Fitting a minibinder to a hydrogenase subunit

A surface that mixes oily side chains with acidic ones poses an awkward problem. A binder gains by shielding the oily patches from water, but pays for any charge it buries without a partner. The delta subunit of coenzyme F420-reducing hydrogenase from Methanobacteriales presents just such a surface.

The target sequence is: MPYDAEILVVGCGNILFKDDGFGPEVINALEDYFKDKEMPNDTMFIDAGTGATHFIFTLPHESWKKLIVVDVVEFDAEPGTLKIFSPYDMPRGAYENVHSWPVEEPLHDLAKDIEVVIVGCKPKEISAPNVEMGLSEPVKNAIPEAIEMILKEIGV

The starting binder, a helical protein of 88 residues, is: SQAEDLAEVLELLQDAIRIYKIAKKTGDEEYRQRFLRKLEQFRQNMRRIKDPETRKRAERLIEQIVERRIKNEEDREEFRRIVEEALQ

Predicted complex (target, then binder):
């Protein structure tokens, strides 16, 4: 069991396609933030890329108490706007068109057993299928606030 | 298309990095074998990139991704050597 912790912070998305890389980039920033600090107890930061459903959300979750998913979410706001969602109040179609993987059912199933929150960022541009690494300016500028929100959700 | 081939190679690399980290953390032989299989997929797909300019771009992006995703210097250098050998 590679993810044996009480709190998982999972960044989802593809760094290859501009703002679709938000989740992984936030995980990268959290790892840098904690480079010279003591890690929170029983917490893991995971860059899941596009594989979260297949490799994480469907695993046995006996030790997990809270799952914090970090991803872009299409909702009515200016690019770079952050919002916390539950799996039950996500905008219609948010799961279907963000990534190539269906995540709705696994997150709903997990939410029956553990606390699940999504720290969502409104994207400006997703460049797929063209490889264009790098976040748009408003999404990049959202990372410090995203870190603060995640630290609060962890209880740090 | 070449854009899709480039993205696929780089996605395989990211998967390989994730599995590599699990294997290093756990010492689990099954994850080591999964890493080797993913590395072979990466190698096979990299060979399909024939255009020299696209291939050079892939090599630059591989370096950037490895630098960003493997923070431990010793592990990063080990991973670079493994990739270099796979692409020979």
């Amino acid at each position: 069991m590679p993810y044996d912790a009480e709190i998982l912070v999972v960044g989802c998305g593809n760094i290859l396609f501009k703002d679709d890389g938000f989740g992984p980039e936030v995980i990268n920033a959290l790892e840098d933030y904690f480079k010279d600090k003591e890690m929170p107890n029983d917490t893991m930061f995971i860059d899941a890329g596009t594989g979260a459903t297949h490799f994480i959300f469907t695993l046995p979750h006996e030790s997990w108490k809270k799952l914090i998913v970090v991803d872009v979410v299409e909702f009515d706001a200016e690019p770079g706007t952050l919002k916390i969602f539950s799996p039950y109040d996500m905008p219609r179609g948010a799961y279907e068109n963000v990534h190539s993987w269906p995540v709705e059912e696994p997150l709903h199933d997990l939410a029956k057993d553990i606390e699940v929150v999504i720290v969502g960022c409104k994207p400006k541009e997703i460049s797929a299928p063209n490889v264009e690494m790098g976040l748009s300016e408003p999404v990049k500028n959202a990372i410090p606030e995203a870190i603060e929100m995640i630290l609060k959700e962890i209880g740090v | 298309s070449q854009a899709e081939d480039l993205a696929e190679v780089l996605e395989l690399l990211q998967d390989a990095i994730r599995i590599y980290k699990i294997a290093k953390k756990t010492g689990d032989e099954e994850y080591r074998q999964r890493f080797l299989r993913k590395l072979e997929q990466f190698r096979q797909n990299m060979r399909r990139i024939k255009d020299p300019e696209t291939r050079k771009r892939a090599e630059r992006l591989i370096e950037q991704i490895v630098e960003r995703r493997i923070k431990n210097e010793e592990d990063r250098e080990e991973f670079r050597r493994i990739v270099e050998e796979a692409l020979q």

Every structure and outcome here comes from computer prediction, with nothing measured at the bench. Each candidate is made from, and compared with, the best version so far, called the working design.

Does I65H strengthen the binder's hold? I65, in its third helix, rests against target M133. No, predicted binding gets far weaker, and the edit is dropped. Histidine touches target I15 and M133, while binder Q14 loses contact with I15. A polar ring probably suits this oily patch poorly.

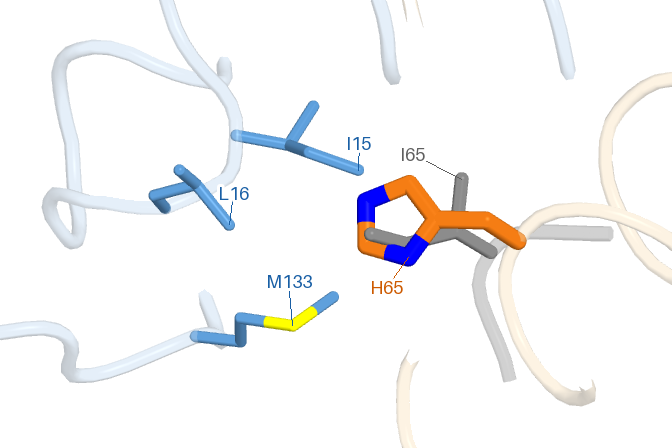
I65H beside target I15, L16 and M133, with the old side chain gray, the new one orange and target residues blue. Here and below, any dashes link polar atoms that lie close in one sampled model; only those that persist from model to model count as bonds in the text.

What do R18L, R57K and K71R do to affinity? R18, in the first helix, hydrogen-bonds to the target backbone at D47 and A48, and R57, in the third, does so at V131. The loop residue K71 engages target N28 and D32. Predicted affinity is about unchanged, so the starting design stays. Leucine lies against target A48, G51 and F55, and the new arginine pairs with target E31 and D32, but K57 finds no lasting partner. Gains and losses may cancel.

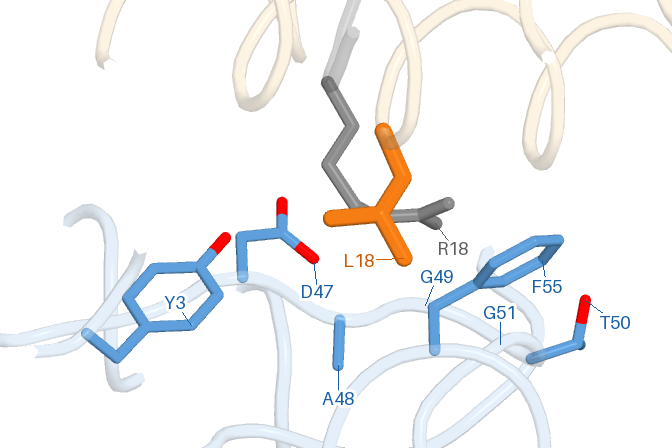
R18L near target D47, A48, G51 and F55.

Is the combination of E11R, R18E and R68K neutral? E11, in the first helix, hydrogen-bonds to target N14, R18 holds the target backbone, and R68, in the third helix, forms a salt bridge with target E25. No, it is predicted to be very detrimental and is discarded. K68 keeps the bridge, but both reversed charges lose their hydrogen bonds. Placing glutamate near target D47 may add repulsion.

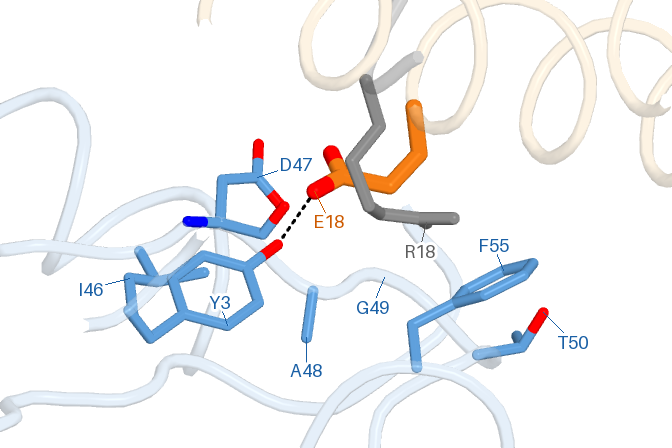
R18E near target D47, A48 and F55.

Is binding lower or higher after R69K? R69, in the third helix, touches target I15 and forms a salt bridge with D47. Predicted binding is higher, and this becomes the working design. Lysine keeps both interactions and also nestles against target D47, while binder Q14 trades its contact with target I15 for a hydrogen bond to N14. The slimmer charged group may simply fit better.

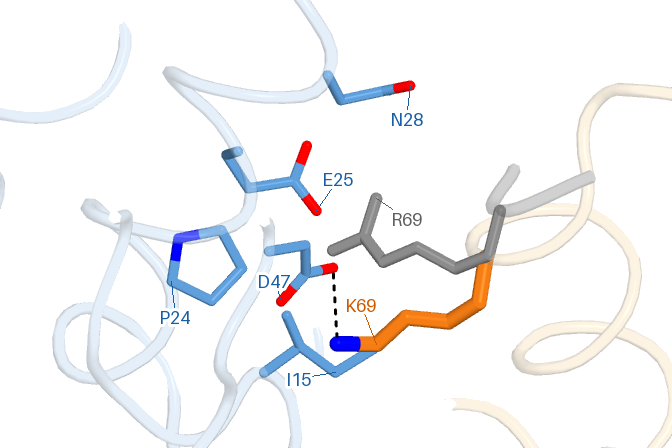
R69K beside target I15, P24 and D47.

Do K25R and I65K tighten the hold? K25, in the first helix, grazes target P2 and M44, and I65 sits against target M133. No, modelled binding is far weaker, and neither is kept. R25 bonds to the backbone of target P2 and K65 pairs with target D47, but the binder shifts and loses its hydrogen bonds to target N14. A charge at the oily position 65 is the likelier culprit.

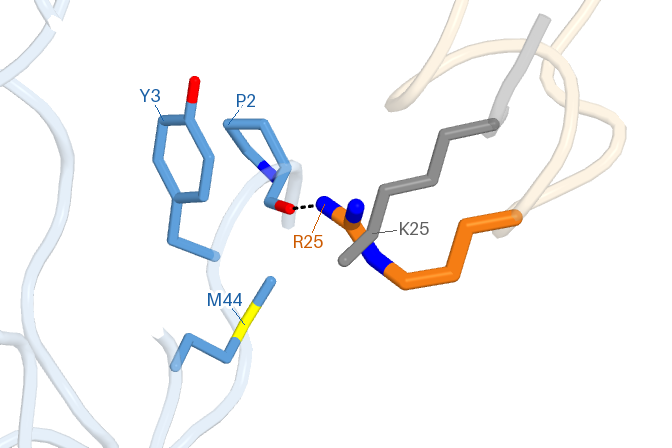
K25R near target P2, Y3 and M44.

How does affinity respond to R57M and K69H? R57 bonds to the backbone of target V131, while K69 meets target I15 and D47. Predicted affinity falls, so the working design stands. Methionine makes no stable contact, and histidine only brushes the lysine's former partners. Being shorter and mostly uncharged, histidine is probably a poor substitute in that salt bridge.

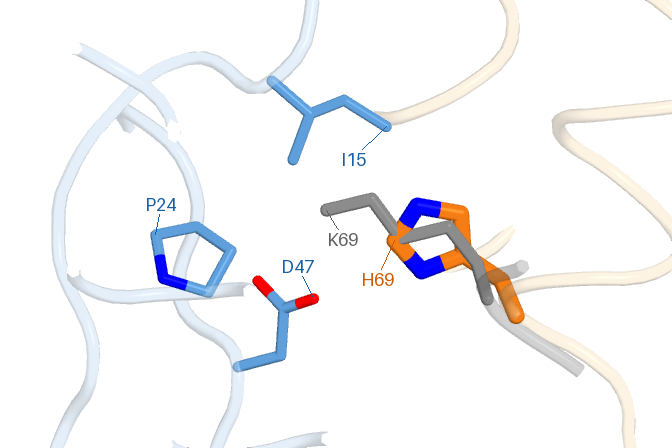
K69H beside target I15, P24 and D47.

Are L6Y, R34F and K71H neutral together? L6, in the first helix, touches target V131, R34, in the second, skims target F55, and K71 bonds to target N28 and D32. No, they are detrimental in the prediction and are set aside. Y6 and F34 lie against target V131 and F55 respectively, but H71 loses the loop's hydrogen bond and salt bridge. That loss or the added aromatic bulk could be responsible.

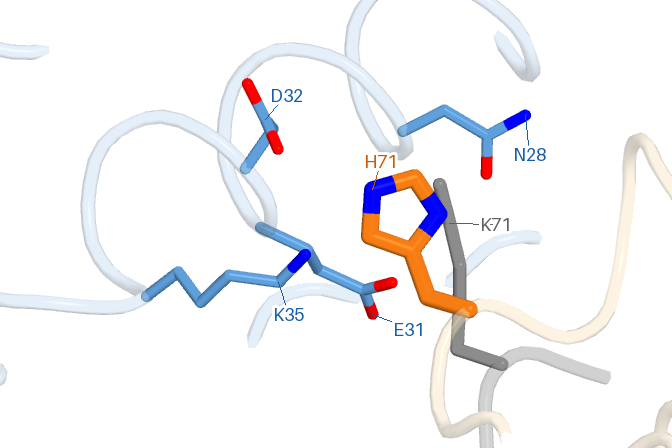
K71H near target N28, E31, D32 and K35.

Does binding end up lower or higher with L10V and I65L? L10, in the first helix, contacts target L16 and V131, and I65 contacts target M133. Computed binding is much lower, and both are dropped. V10 retains only target L16, and L65 meets target I15 in place of M133. Both replacements are still hydrophobic, which suggests that shape matters at one or both positions.

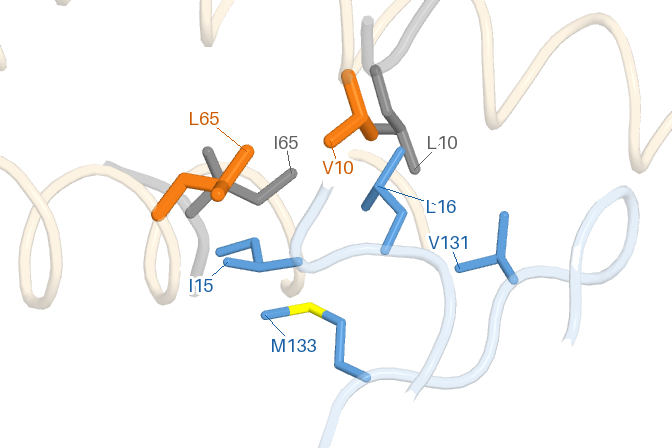
I65L and L10V among target I15, L16, V131 and M133.

Does R37E strengthen binding? R37, in the second helix, has no lasting contact with the target. No, predicted binding stays roughly where it was, and arginine remains. Glutamate finds no partner either, which probably explains why even a charge reversal matters so little.

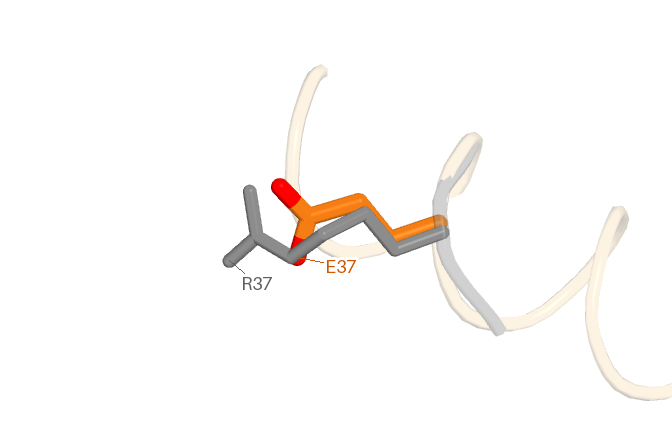
R37E, with no target residue close enough to draw.

What do E11Y and R68F do to affinity? E11 bonds to target N14, and R68 pairs with target E25. They leave predicted affinity about the same and are not adopted. Tyrosine merely grazes target T50, while phenylalanine spreads across target I15, P24, E25 and N28. The added packing may offset the lost polar interactions, which include those of binder K71.

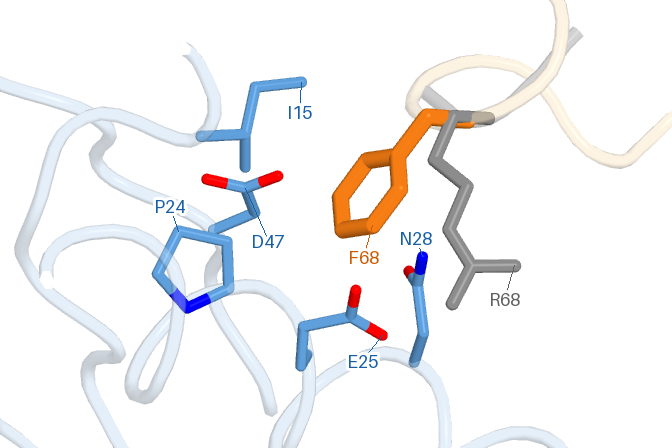
R68F beside target I15, P24, E25 and N28.

Is pairing I22L with R57Q a neutral change? I22, in the first helix, touches target P2, and R57 bonds to the backbone of target V131. Yes, it is predicted to be neutral, and the working design stays. Leucine adds contact with target Y3, while glutamine has no regular partner. The arginine's hydrogen bond appears dispensable, at least in this combination.

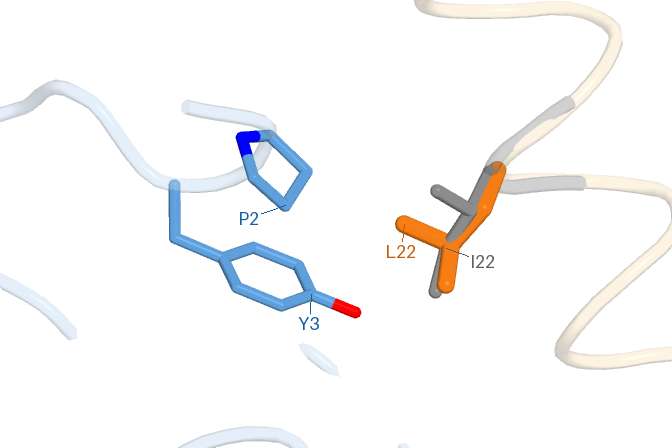
I22L beside target P2 and Y3.

Is binding lower or higher after R18Y and K25G? R18 now bonds to the backbone of target A48 and leans on F55, while K25 skims target P2 and M44. Neither, as modelled binding is essentially the same, and the edits are left behind. Tyrosine hydrogen-bonds to target Y3 and covers D47, A48 and F55, while glycine has no lasting contact. Position 18 seems able to do without a positive charge.

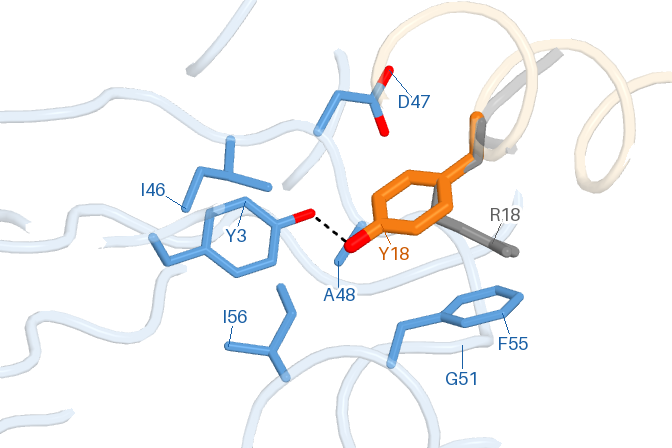
R18Y among target Y3, D47, A48 and F55.

Do R18L and K71R improve the binder's grip? R18 contacts target A48 and F55, and K71 bonds to target N28 and D32. Yes, predicted binding strengthens, and both join the working design. Leucine fits against target A48, G51 and F55, plausibly suiting that nonpolar surface, while arginine rests on target N28 and pairs with D32. These edits brought no gain earlier, alongside R57K and before R69K, so their value appears to depend on context.

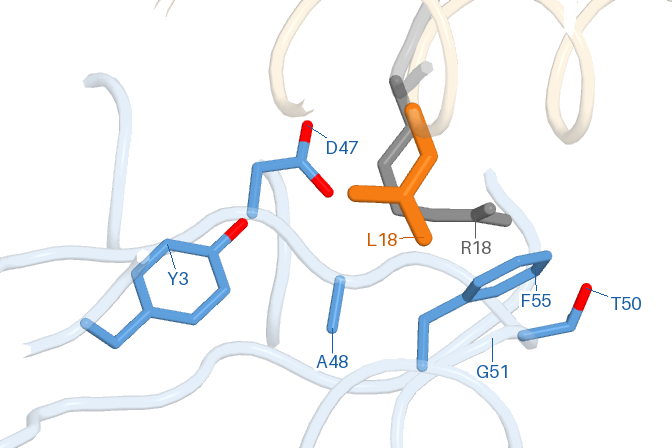
R18L against target A48, G51 and F55.

What happens to affinity with R68K and R71A? R68 pairs with target E25 and makes a backbone hydrogen bond to N28, while R71 meets target N28 and D32. Predicted affinity hardly moves, and both arginines stay. Lysine preserves the bridge to target E25 and touches M133, but alanine gives up the loop's contacts. The bridge to target D32 therefore looks optional.

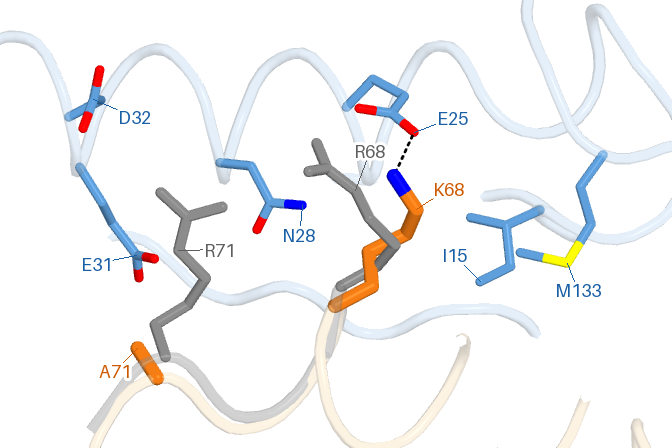
R68K and R71A near target E25, N28, D32 and M133.

Are A7L, I22D and R57Y neutral as a set? A7, in the first helix, lightly brushes target L16, F17, P129 and V131. I22 touches target P2 and F55, and R57 bonds to target V131. No, the set is predicted to be beneficial and is carried forward. Leucine settles against target F17, aspartate touches target P2 and hydrogen-bonds to Y3, and tyrosine only skims target V131. Better filling at 7 and the new bond at 22 are plausible reasons, though neither is tested alone.

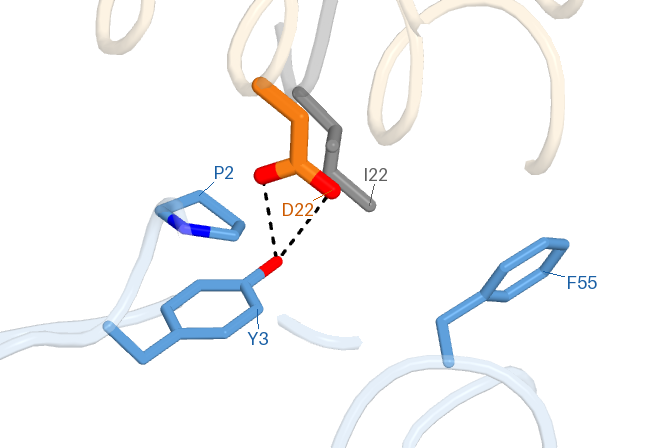
I22D beside target P2, Y3 and F55.

Do D15E, L39I and I65V leave binding lower or higher? D15, in the first helix, touches target F55, and L39, in the second, has no regular target partner. I65 now contacts target I15, L16 and M133. Computed binding is essentially the same, so nothing is carried forward. E15 still meets target F55, I39 stays out of contact, and V65 keeps target I15 and M133. Valine branches close to the backbone, as isoleucine does, which may explain why it is tolerated.

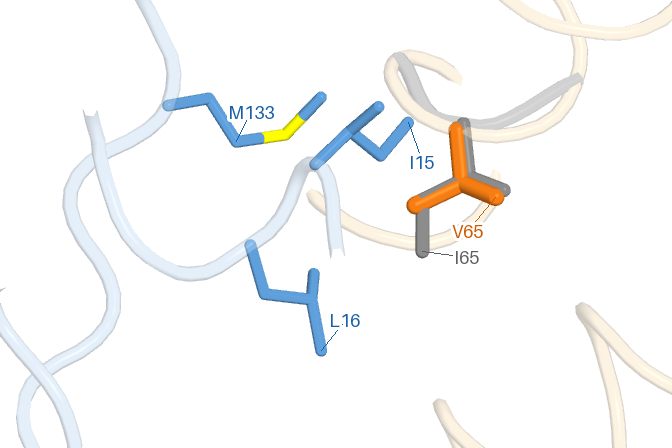
I65V beside target I15, L16 and M133.

Do D22F and K69R strengthen the hold? D22 contacts target P2 and bonds to Y3, while K69 touches target I15 and pairs with D47. No, predicted binding gets weaker, and both are dropped. Phenylalanine reaches target Y3, F55 and L59 but cannot make the hydrogen bond. Arginine keeps the bridge and adds a bond to the backbone of target D47. The contacts alone do not settle the cause, though the result agrees with the earlier preference for lysine.

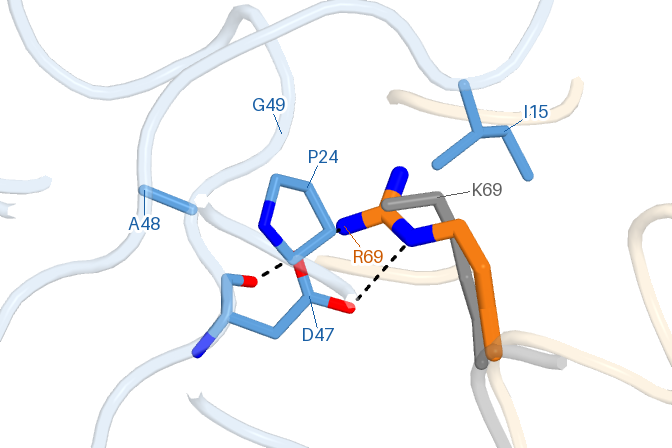
K69R near target I15, D47 and A48.

What do I65Y and R71S do to affinity? I65 sits among target I15, L16 and M133, and R71 meets target N28 and D32. They lower predicted affinity sharply and are discarded. Tyrosine loses target M133, serine has no stable contact, and binder E11 loses its bond to target N14. Since alanine was tolerated at 71, the bulky ring at 65 is the likelier cause.

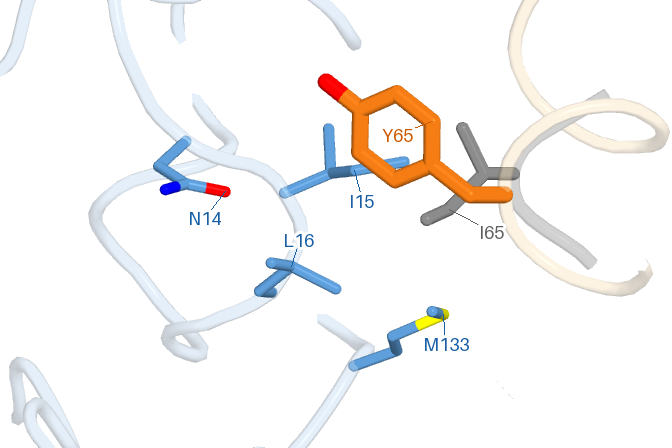
I65Y beside target N14, I15, L16 and M133.

The best design overall carries A7L, R18L, I22D, R57Y, R69K and K71R. It is predicted to bind far better than the start, with a confidently modelled interface.

Its sequence is: SQAEDLLEVLELLQDAILIYKDAKKTGDEEYRQRFLRKLEQFRQNMRRIKDPETRKYAERLIEQIVERKIRNEEDREEFRRIVEEALQ

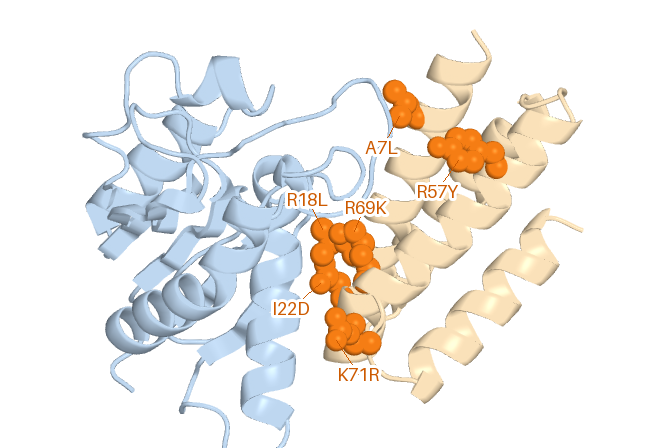
The final complex, with the target pale blue, the binder pale orange and side chains that differ from the start as orange spheres.

The predictions favor a binder whose first and third helices cover the target's oily patches with closely fitting side chains. Binder position 65 looks the most demanding, with isoleucine or valine suiting the patch around target I15 and M133. Leucines at binder positions 7, 10 and 18 cover target F17, L16 and the A48 and F55 surface respectively, although their separate contributions are untested.

Around that core, the clearest preference is for lysine at binder position 69, facing target D47. The favored design also has hydrogen bonds from E11 and Q14 to target N14 and from D22 to target Y3. Its R68 and R71 pair with target E25 and D32, but these positions, like 57, appear more forgiving. The predictions argue against rings or a positive charge at 65, histidine at 69, the paired swap of L10V and I65L, and reversing the charges at 11 and 18 together.